# Antibody substitutions against a nitroreductase

The target is a nitroreductase from the Terrabacteria group, possibly a single domain of it.

Target sequence (residues unprefixed): MVFDALFRVFVRLQVAIFRATNGRALSSIRGMPILLLTTVGRKTGQRRTTALMYMRDGDDYVITASNSGGDRHPAWFHNLQASPLVEIEVPGKRLQASASVATPAERERLWPELVRQAPFFDGYRRSTSRSIPMVLLRPR

Starting antibody Fv (heavy chain H:, light chain L:, each numbered sequentially): VH: QVQLKESGPDLVQPSQTLSLTCTVSGFSVTDYYVHWVRQPPGKGLEWVGTLLYGGATDYNSALKSRLSISRDTSKNQVFLKLSSLETEDTAMYYCTRVFQFGDLLELLDYWGQGTSVTVSS VL: DIQMTQTTSSLSASLGDRVTFSCRASQDIQILVNWYQQKPDGTVKLLIFYAVILYSGVPSRFSGSGSGTDYSLTIANLEQEDFATYFCQQSYDLPPTFGSGTKLEIK

The predicted pose of the binder on its target:
Amino acid sequence: MVFDALFRVFVRLQVAIFRATNGRALSSIRGMPILLLTTVGRKTGQRRTTALMYMRDGDDYVITASNSGGDRHPAWFHNLQASPLVEIEVPGKRLQASASVATPAERERLWPELVRQAPFFDGYRRSTSRSIPMVLLRPR
Amino acid sequence: QVQLKESGPDLVQPSQTLSLTCTVSGFSVTDYYVHWVRQPPGKGLEWVGTLLYGGATDYNSALKSRLSISRDTSKNQVFLKLSSLETEDTAMYYCTRVFQFGDLLELLDYWGQGTSVTVSS
Amino acid sequence: DIQMTQTTSSLSASLGDRVTFSCRASQDIQILVNWYQQKPDGTVKLLIFYAVILYSGVPSRFSGSGSGTDYSLTIANLEQEDFATYFCQQSYDLPPTFGSGTKLEIK
């Protein structure tokens, strides 16, 4: 499809420049820092890499399974539930991390901070009855 | 083929309510955000509001008190209602599809032809 | 709100010319700029997104560039269908905001 091709061009450009510059270029988008998350496909066993906005919570990297407000969780969320040891890439380093889904209390604390930094996430929450998960990535 | 088409009255009076319809084909209004955007004569484009997924909405803060956006998913239509019309609401009104690459990038890839609305007594 | 400024309201050019349109953002928008063509009949089409990526079906004579606050759209080898109004839009933050447009007129 035309949209799949455009998405692949965008992702390839983002990843290529991010990696070539050790994250010095394109390390953020829309005012939020970006990490590359690599998970193991739940059904295929293949490695899959995507770019996600994150924020920090102490030593943890916090990512959000918003799927732009869609009613389904993104594939990477299902993948990391099945295989919680994931790889993340941030400027200058590549790390393994243990993923855990934020508890309701953790989400209640973290969500307002996410919206403060990136207000469009409030629109995503309002777009679905799904409780949008947040995921804590603890570096090993 | 992706198409959007705006329809509604071309002449309305101040204090009345404008009702516009965006009829969509080639995609479902449940799968994409749709913006309403307007262009006053001789001026630039102004975002009016957005239909999000699930029927949620975002509105231009200057218009929010007078604005309602809704949908009919079975007819694949998006509606705009703007009450308490003023002459400054005279504009070409567009609906446009928002294409999103995750949370990272948004672009307006398909636009309706536009519908001209004049608010005059 | 992020303001998008196109200081030139119109340009005149001949078929075959090369023209450049400018757009300035009120803050760094990290190349999150889209460019649109508005025909005289009001029809609007997306040309470029992410400052530099051509949308599907857009001729290669169109190109985009820029960074930070300053962005440009260039049309090489102008053709008859290129005489239209061109405007930029930032996708960095809400609300989405647009430049006022630059009209390209035949000389």
């Amino acid at each position: 499809m035309v949209f799949d091709a455009l998405f692949r061009v965008f992702v390839r450009l983002q990843v290529a420049i991010f990696r070539a510059t050790n994250g010095r270029a394109l390390s953020s988008i829309r005012g939020m820092p970006i990490l590359l998350l690599t998970t193991v496909g739940r059904k295929t066993g293949q490695r899959r890499t995507t770019a996600l906005m994150y924020m920090r919570d102490g030593d943890d990297y916090v990512i959000t399974a918003s799927n732009s407000g869609g009613d389904r969780h993104p594939a990477w969320f299902h993948n990391l539930q099945a295989s919680p040891l994931v790889e993340i890439e941030v400027p200058g380093k590549r790390l393994q991390a243990s993923a855990s889904v934020a508890t309701p209390a953790e989400r209640e604390r973290l969500w307002p901070e996410l919206v403060r930094q990136a207000p469009f996430f409030d629109g995503y929450r309002r777009s679905t009855s799904r409780s949008i998960p947040m995921v804590l990535l603890r570096p090993r | 083929q992706v198409q959007l088409k705006e329809s509604g009255p071309d002449l309305v009076q101040p204090s009345q309510t404008l009702s516009l319809t965006c009829t969509v084909s080639g995609f479902s209004v449940t799968d994409y955000y749709v913006h309403w955007v307007r262009q006053p004569p001789g001026k630039g484009l102004e975002w009016v509001g957005t239909l999000l997924y699930g029927g949620a909405t975002d509105y231009n803060s200057a218009l929010k008190s007078r604005l309602s956006i809704s949908r009919d998913t079975s007819k694949n239509q998006v509606f705009l209602k703007l009450s308490s019309l003023e002459t400054e609401d005279t504009a070409m009104y567009y609906c446009t599809r928002v294409f999103q690459f995750g949370d990272l990038l948004e672009l307006l890839d398909y636009w309706g032809q536009g519908t001209s609305v004049t608010v005059s007594s | 709100d992020i303001q998008m400024t196109q200081t030139t309201s119109s340009l005149s050019a001949s078929l075959g010319d090369r023209v450049t349109f400018s757009c300035r953002a009120s803050q760094d928008i990290q190349i999150l700029v889209n460019w649109y063509q508005q025909k005289p009949d009001g029809t609007v089409k997306l040309l470029i997104f992410y400052a530099v990526i051509l949308y599907s079906g857009v001729p290669s004579r169109f190109s985009g560039s820029g960074s930070g606050t300053d962005y440009s759209l260039t049309i090489a080898n102008l053709e008859q269908e290129d005489f239209a109004t061109y405007f930029c839009q930032q996708s960095y933050d809400l609300p989405p905001t647009f430049g006022s447009g630059t009209k390209l007129e035949i000389k």

All structures and binding changes here are computed predictions, not laboratory measurements.

## 1. H:D103W/H:E106R/L:I53L

In CDR-H3, H:D103 hydrogen-bonds to R30, S66 and S68 and lies against F121 and Y124, while H:E106 grazes R30 and Y124. L:I53, in CDR-L2, touches L13.

Relative to the template, the best design so far, this variant is predicted to reduce binding sharply. No reliable complex emerges. Replacing a well-connected aspartate with bulky tryptophan is a plausible cause, but the substitutions cannot be separated here.

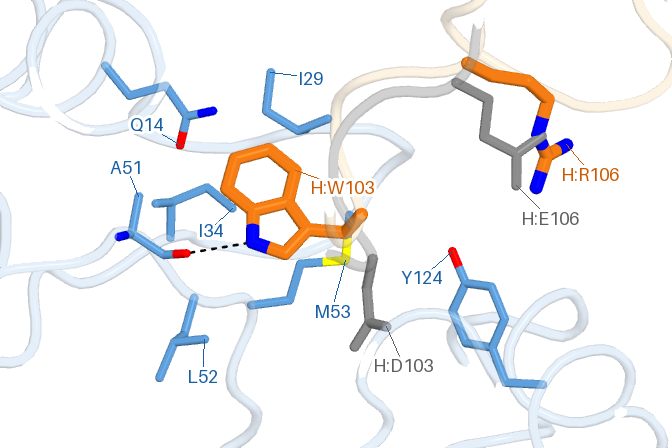
H:D103W/H:E106R near target I29, M53 and Y124, with old side chains gray, new ones orange and target residues blue. Each close-up shows one of several predicted models, with close polar atoms joined by dashes; the text counts only contacts that most of the models share.

## 2. L:I31L

L:I31, in CDR-L1, only brushes L26.

Adding L:I31L should make binding weaker, so the template stands. The leucine keeps no consistent hold on the target. Moving the side-chain branch may change the loop's shape, though so faint a contact explains little.

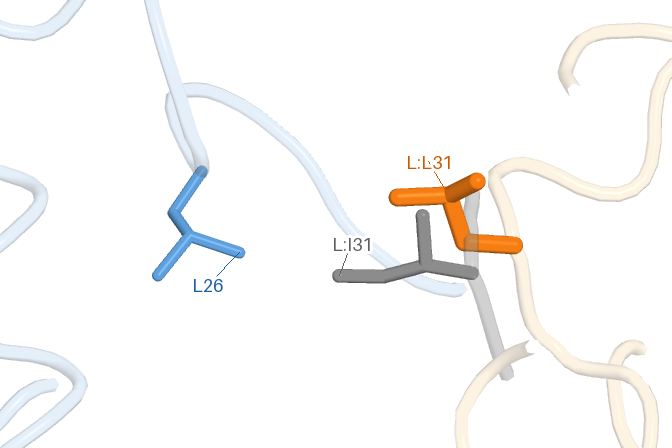
L:I31L beside target L26.

## 3. H:L52Y

H:L52, in CDR-H2, rests against the helix residue G123.

When H:L52Y is introduced, the complex is predicted to be weaker, and the template is unchanged. The antibody's placement becomes uncertain, leaving no contacts to interpret. The larger ring may be hard to accommodate in this particular sequence background.

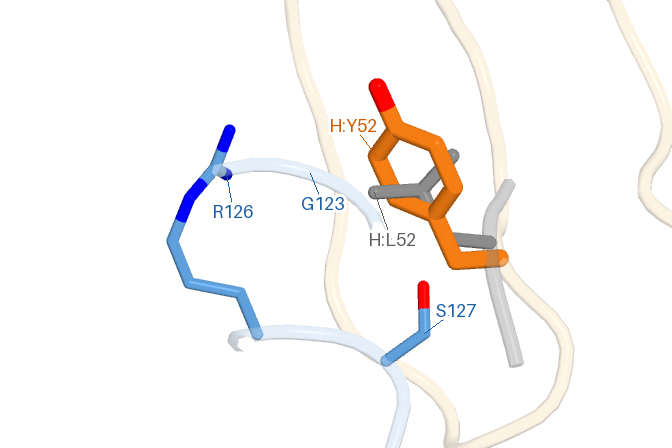
H:L52Y with target G123, R126 and S127.

## 4. H:G102I/L:Y50F

The backbone of H:G102, in CDR-H3, hydrogen-bonds to S68. L:Y50, in CDR-L2, contacts F10, L13 and L26 and hydrogen-bonds to Q14.

This variant is predicted to bind far less well than the template and has no dependable binding mode. Isoleucine restricts a backbone that glycine leaves flexible, and phenylalanine lacks tyrosine's hydroxyl. Either could be responsible.

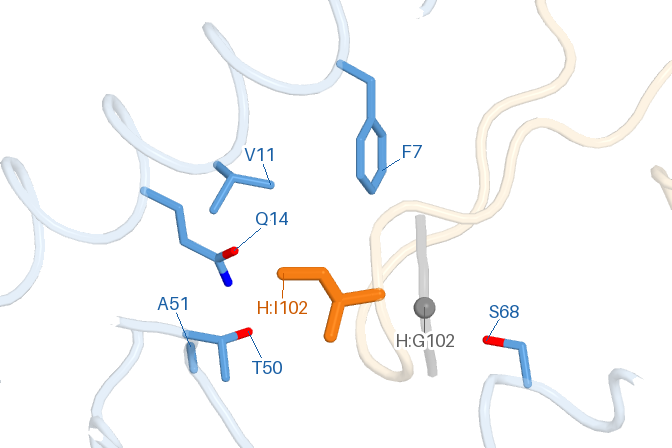
H:G102I among target F7, Q14, A51 and S68.

## 5. H:Q100N/H:E106Q

Both positions lie in CDR-H3, where H:Q100 touches S68 and H:E106 skims R30 and Y124.

Here the pair raises predicted binding, and the variant becomes the template. H:N100 still touches S68, and H:Q106 only grazes R30. Elsewhere, L:Q30 gains hydrogen bonds to the backbone of L26 and S27, while H:L104 loses F10. Shortening one side chain and neutralizing another may let the loops settle differently, but neither substitution can take the credit alone.

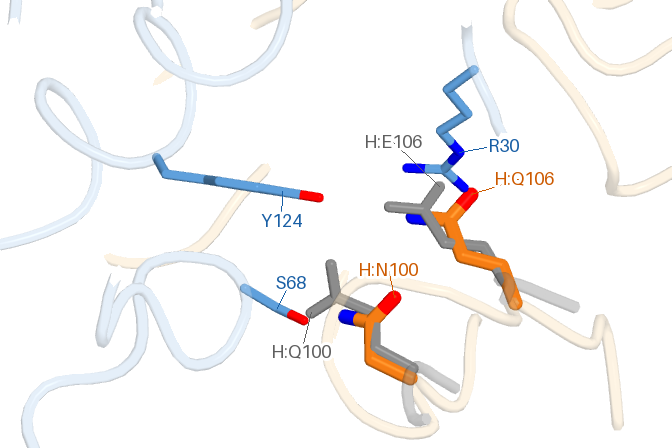
H:Q100N/H:E106Q with target R30, S68 and Y124.

## 6. H:A56W/H:D103L/L:I53R

H:A56, in CDR-H2, touches R126. H:D103 bonds to R30, S66 and S68, and L:I53 now lies against V9, F10 and L13.

Once these substitutions are in the sequence, affinity is expected to be much lower, so they are dropped. No credible complex forms in the model. Leucine cannot make aspartate's side-chain hydrogen bonds, arginine brings charge to a hydrophobic patch, and tryptophan adds bulk. Any of these may contribute.

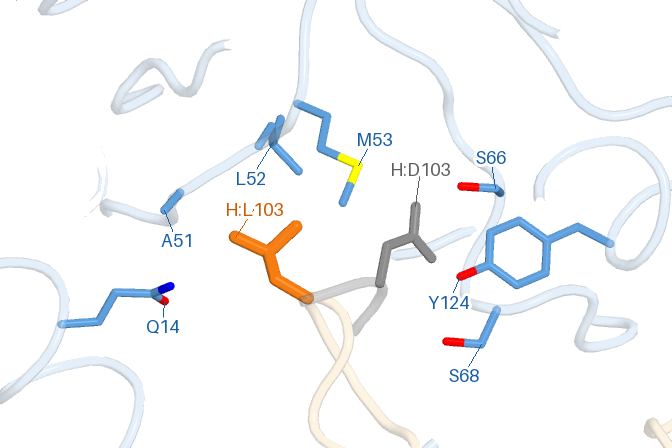
H:D103L laid onto the template's pose, near target S66, S68 and Y124.

## 7. H:Y33N/H:Y53S

H:Y33, in CDR-H1, hydrogen-bonds to the backbone of S68. H:Y53, in CDR-H2, covers S68, G69 and G70.

The predicted effect is a large reduction in binding, and the template stays. H:N33 makes no lasting contact, H:S53 scarcely reaches G70, and L:Q30 loses its bonds to L26 and S27. The smaller side chains probably lack the reach and flat surface that this glycine-rich target loop needs.

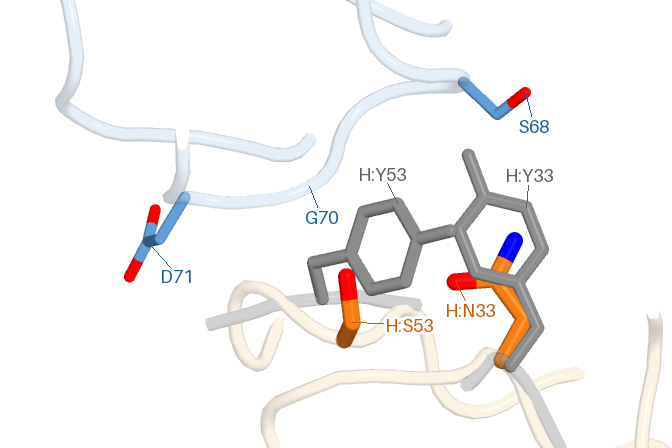
H:Y33N/H:Y53S near target S68, G70 and D71, with the template laid onto the new pose.

## 8. H:D58K

H:D58, in CDR-H2, forms a salt bridge with R126.

Adding H:D58K should make binding much weaker, and it is not kept. The model finds no convincing placement. Lysine puts a positive charge opposite the arginine, probably turning attraction into repulsion.

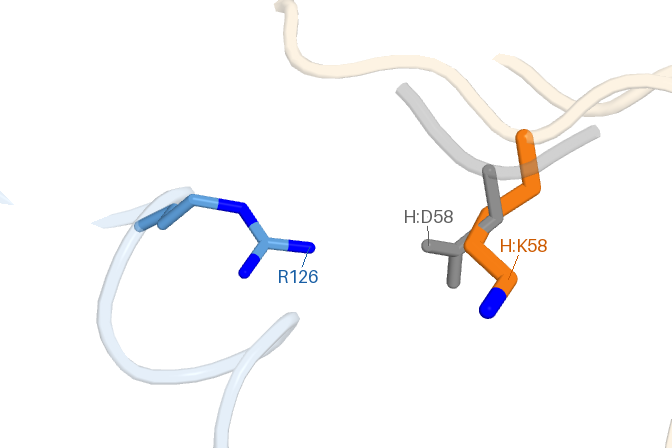
H:D58K beside target R126.

## 9. H:V34I/H:L52Y/L:Y55F

H:V34, in CDR-H1, has no regular contact with the target. H:L52 touches G123, and L:Y55, in CDR-L2, touches L6.

When these substitutions are introduced, the modelled complex is tighter, and this variant becomes the template. H:I34 stays off the target, H:Y52 meets S127, and H:G54 gains a backbone hydrogen bond to S127. L:F55 contacts F3 as well as L6, hydrophobic neighbours that plausibly suit a ring without a hydroxyl.

H:L52Y alone lowered predicted binding in variant 3. Its effect may depend on the other substitutions, including those from variant 5, or they may outweigh its cost.

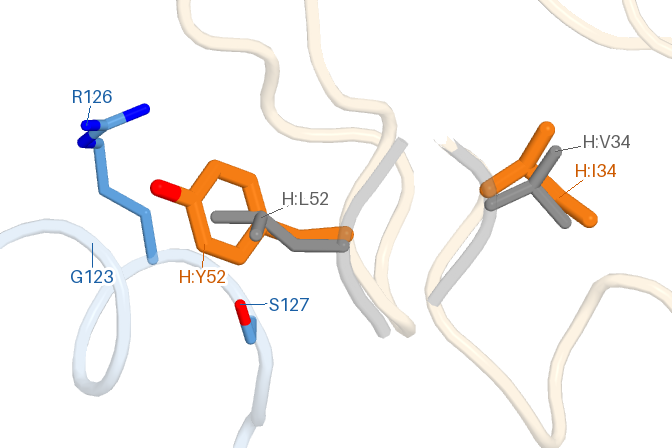
H:V34I/H:L52Y with target G123, R126 and S127.

## 10. H:Y53L/H:A56W

H:Y53 lies across S68, G69 and G70, and H:A56 touches R126.

This variant falls far short of the template in predicted binding and is set aside. H:L53 retains only G70, H:W56 contacts R126 and S127, and H:D103 loses a hydrogen bond to S68. As in variant 7, losing the ring at H:53 may loosen the grip on this loop, although the tryptophan could also be disruptive.

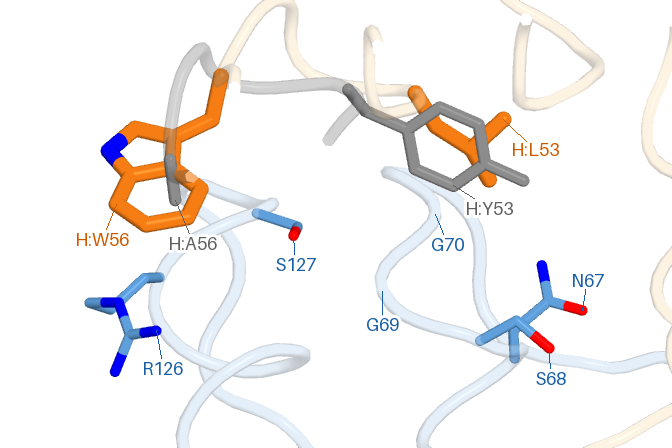
H:Y53L/H:A56W with target S68, G69, G70, R126 and S127.

## 11. H:F101K/H:D103Q

H:F101, in CDR-H3, sits against L6, F7 and F10. H:D103 bonds to R30, S66 and S68.

Here the pair greatly lowers predicted binding, so the template remains. No trustworthy structure results. Lysine is a poor match for a hydrophobic helix face, and glutamine, though polar, is longer than aspartate and uncharged. Both may matter.

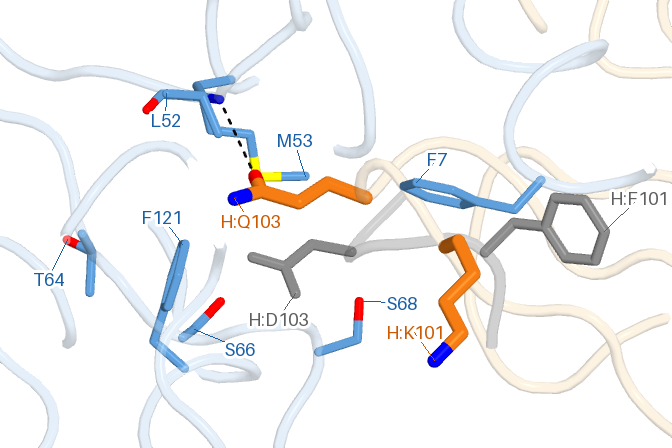
H:F101K/H:D103Q near target F7, S66, S68 and F121.

## 12. H:G54F

H:G54, in CDR-H2, shares a backbone-to-backbone hydrogen bond with S127.

Once H:G54F is in the sequence, computed affinity is far lower, and the glycine is kept. The binding mode is unresolved. Glycine probably permits a close approach or a backbone turn that phenylalanine cannot.

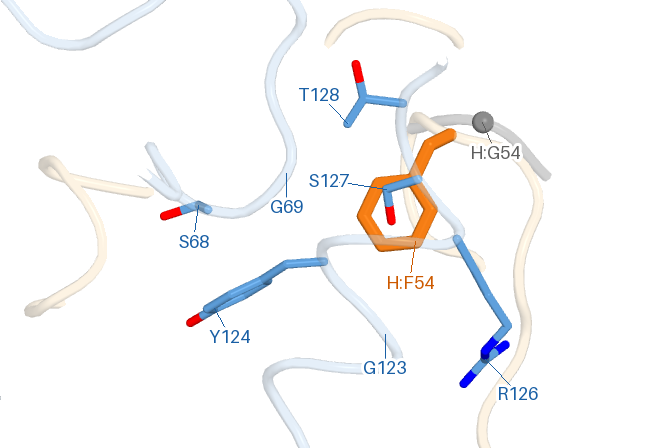
H:G54F laid onto the template's pose, near target G123, R126 and S127.

## 13. L:L32Y

L:L32, in CDR-L1, touches I29.

The L:L32Y variant is predicted to improve binding and becomes the template. Tyrosine keeps the I29 contact and adds a hydrogen bond to Q14. H:L104 regains F10, and both it and L:S91 gain backbone hydrogen bonds to R30, while L:Y92 gives up bonds to S28 and R30. The likely advantage is that the ring preserves hydrophobic contact while its hydroxyl reaches a polar partner.

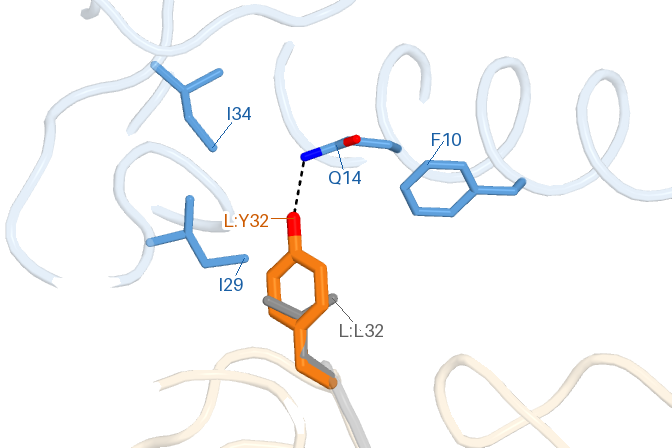
L:L32Y with target F10, Q14, I29 and I34.

## 14. H:D58Y/L:I53R

H:D58 pairs with R126, and L:I53 rests on V9, F10 and L13.

Adding this pair should weaken binding greatly, so it is not carried forward. The antibody shifts on the target: H:Y58 touches S127 with no salt bridge, L:R53 is disengaged, and H:Y33 bonds to N67 instead of S68. Losing both a charge pair and a hydrophobic contact probably lets it slide.

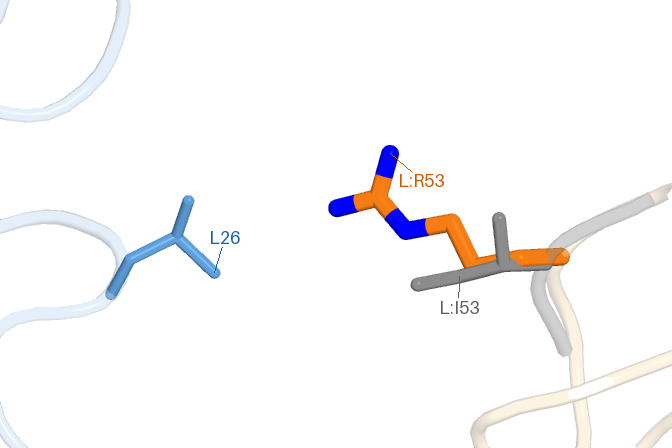
L:I53R and target L26, with the template laid onto the new pose.

## 15. H:F101N/H:L104V/H:L105W

In CDR-H3, H:F101 contacts F3, L6, F7 and F10. H:L104 touches F10, I34, A51 and M53 and bonds to R30 through its backbone. H:L105 touches F10.

When these substitutions are introduced, the predicted complex is much weaker, and the template holds. H:N101 only brushes F10, V11 and Q14, and H:F99 takes up L6, F7 and F10. H:V104 contacts I29, I34, A51 and L52 but loses F10 and M53, while H:W105 keeps F10. The loop seems to repack less favorably, though no single substitution can be blamed.

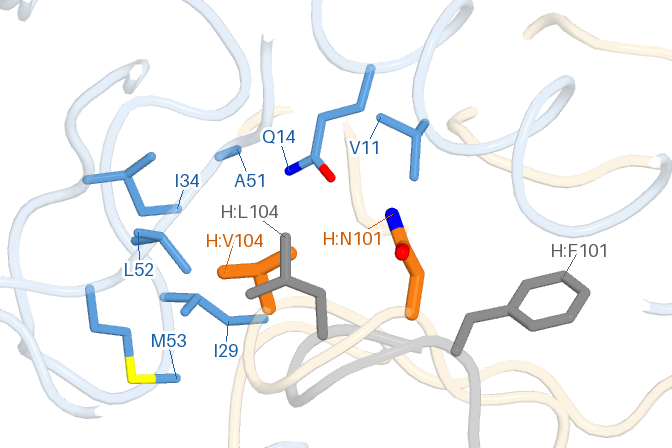
H:F101N/H:L104V near target V11, Q14, I34, A51 and M53.

## 16. H:D103W

H:D103 hydrogen-bonds to R30 through its backbone, bonds to S66 and S68, and lies against Y124.

This variant is predicted to bind far more poorly than the template and yields no reliable complex. Here H:D103W alone is enough to cause the loss. Together with variants 1, 6 and 11, this suggests a site suited to a short, negatively charged hydrogen-bond acceptor.

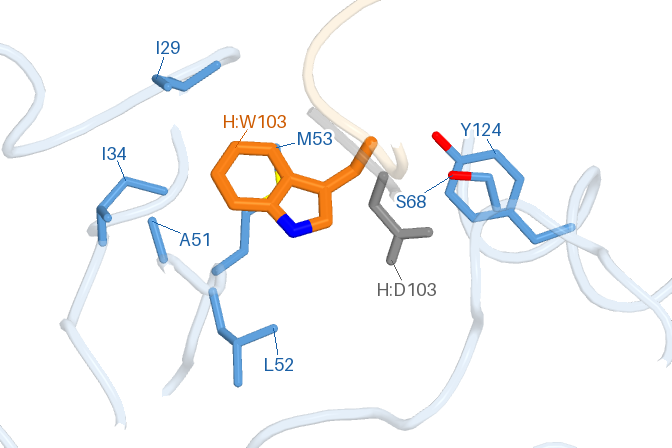
H:D103W among target I29, M53, S68 and Y124.

## What this target wants from a binder

The best design is variant 13, carrying H:V34I/H:L52Y/H:Q100N/H:E106Q/L:L32Y/L:Y55F. Its modelled interface is confident, and it is predicted to bind far better than the starting antibody.

Final sequence: VH: QVQLKESGPDLVQPSQTLSLTCTVSGFSVTDYYIHWVRQPPGKGLEWVGTLYYGGATDYNSALKSRLSISRDTSKNQVFLKLSSLETEDTAMYYCTRVFNFGDLLQLLDYWGQGTSVTVSS VL: DIQMTQTTSSLSASLGDRVTFSCRASQDIQIYVNWYQQKPDGTVKLLIFYAVILFSGVPSRFSGSGSGTDYSLTIANLEQEDFATYFCQQSYDLPPTFGSGTKLEIK

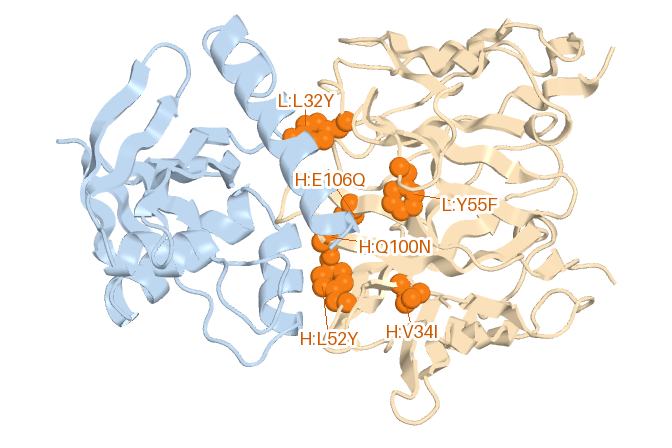
The final complex, with the target pale blue, the antibody pale orange and side chains that differ from the start shown as orange spheres.

The predictions favor hydrophobic cover for the target's N-terminal helix, from F3 to L13. H:F101, H:L105, L:Y50, L:I53 and L:F55 supply it, and H:L104 extends it to I34, A51 and M53. Beside this patch, tyrosine at L:32 touches I29 and bonds to Q14.

At the S66–G70 loop, they favor aspartate at H:103, glycine at H:102 and tyrosines at H:33 and H:53. R126 and S127 are best met by the negative charge of H:D58 and the glycine backbone of H:G54. The L26–R30 loop takes hydrogen bonds from L:Q30, L:S91, L:Y92 and the CDR-H3 backbone.

The clearest things to avoid, each tested alone, are tryptophan at H:103, a positive charge at H:58 and a bulky ring at H:54, with smaller predicted costs for leucine at L:31 and, depending on context, tyrosine at H:52. Combined variants also argue, less directly, against polar or charged residues at H:101 and L:53 and against shrinking the tyrosines over the S66–G70 loop.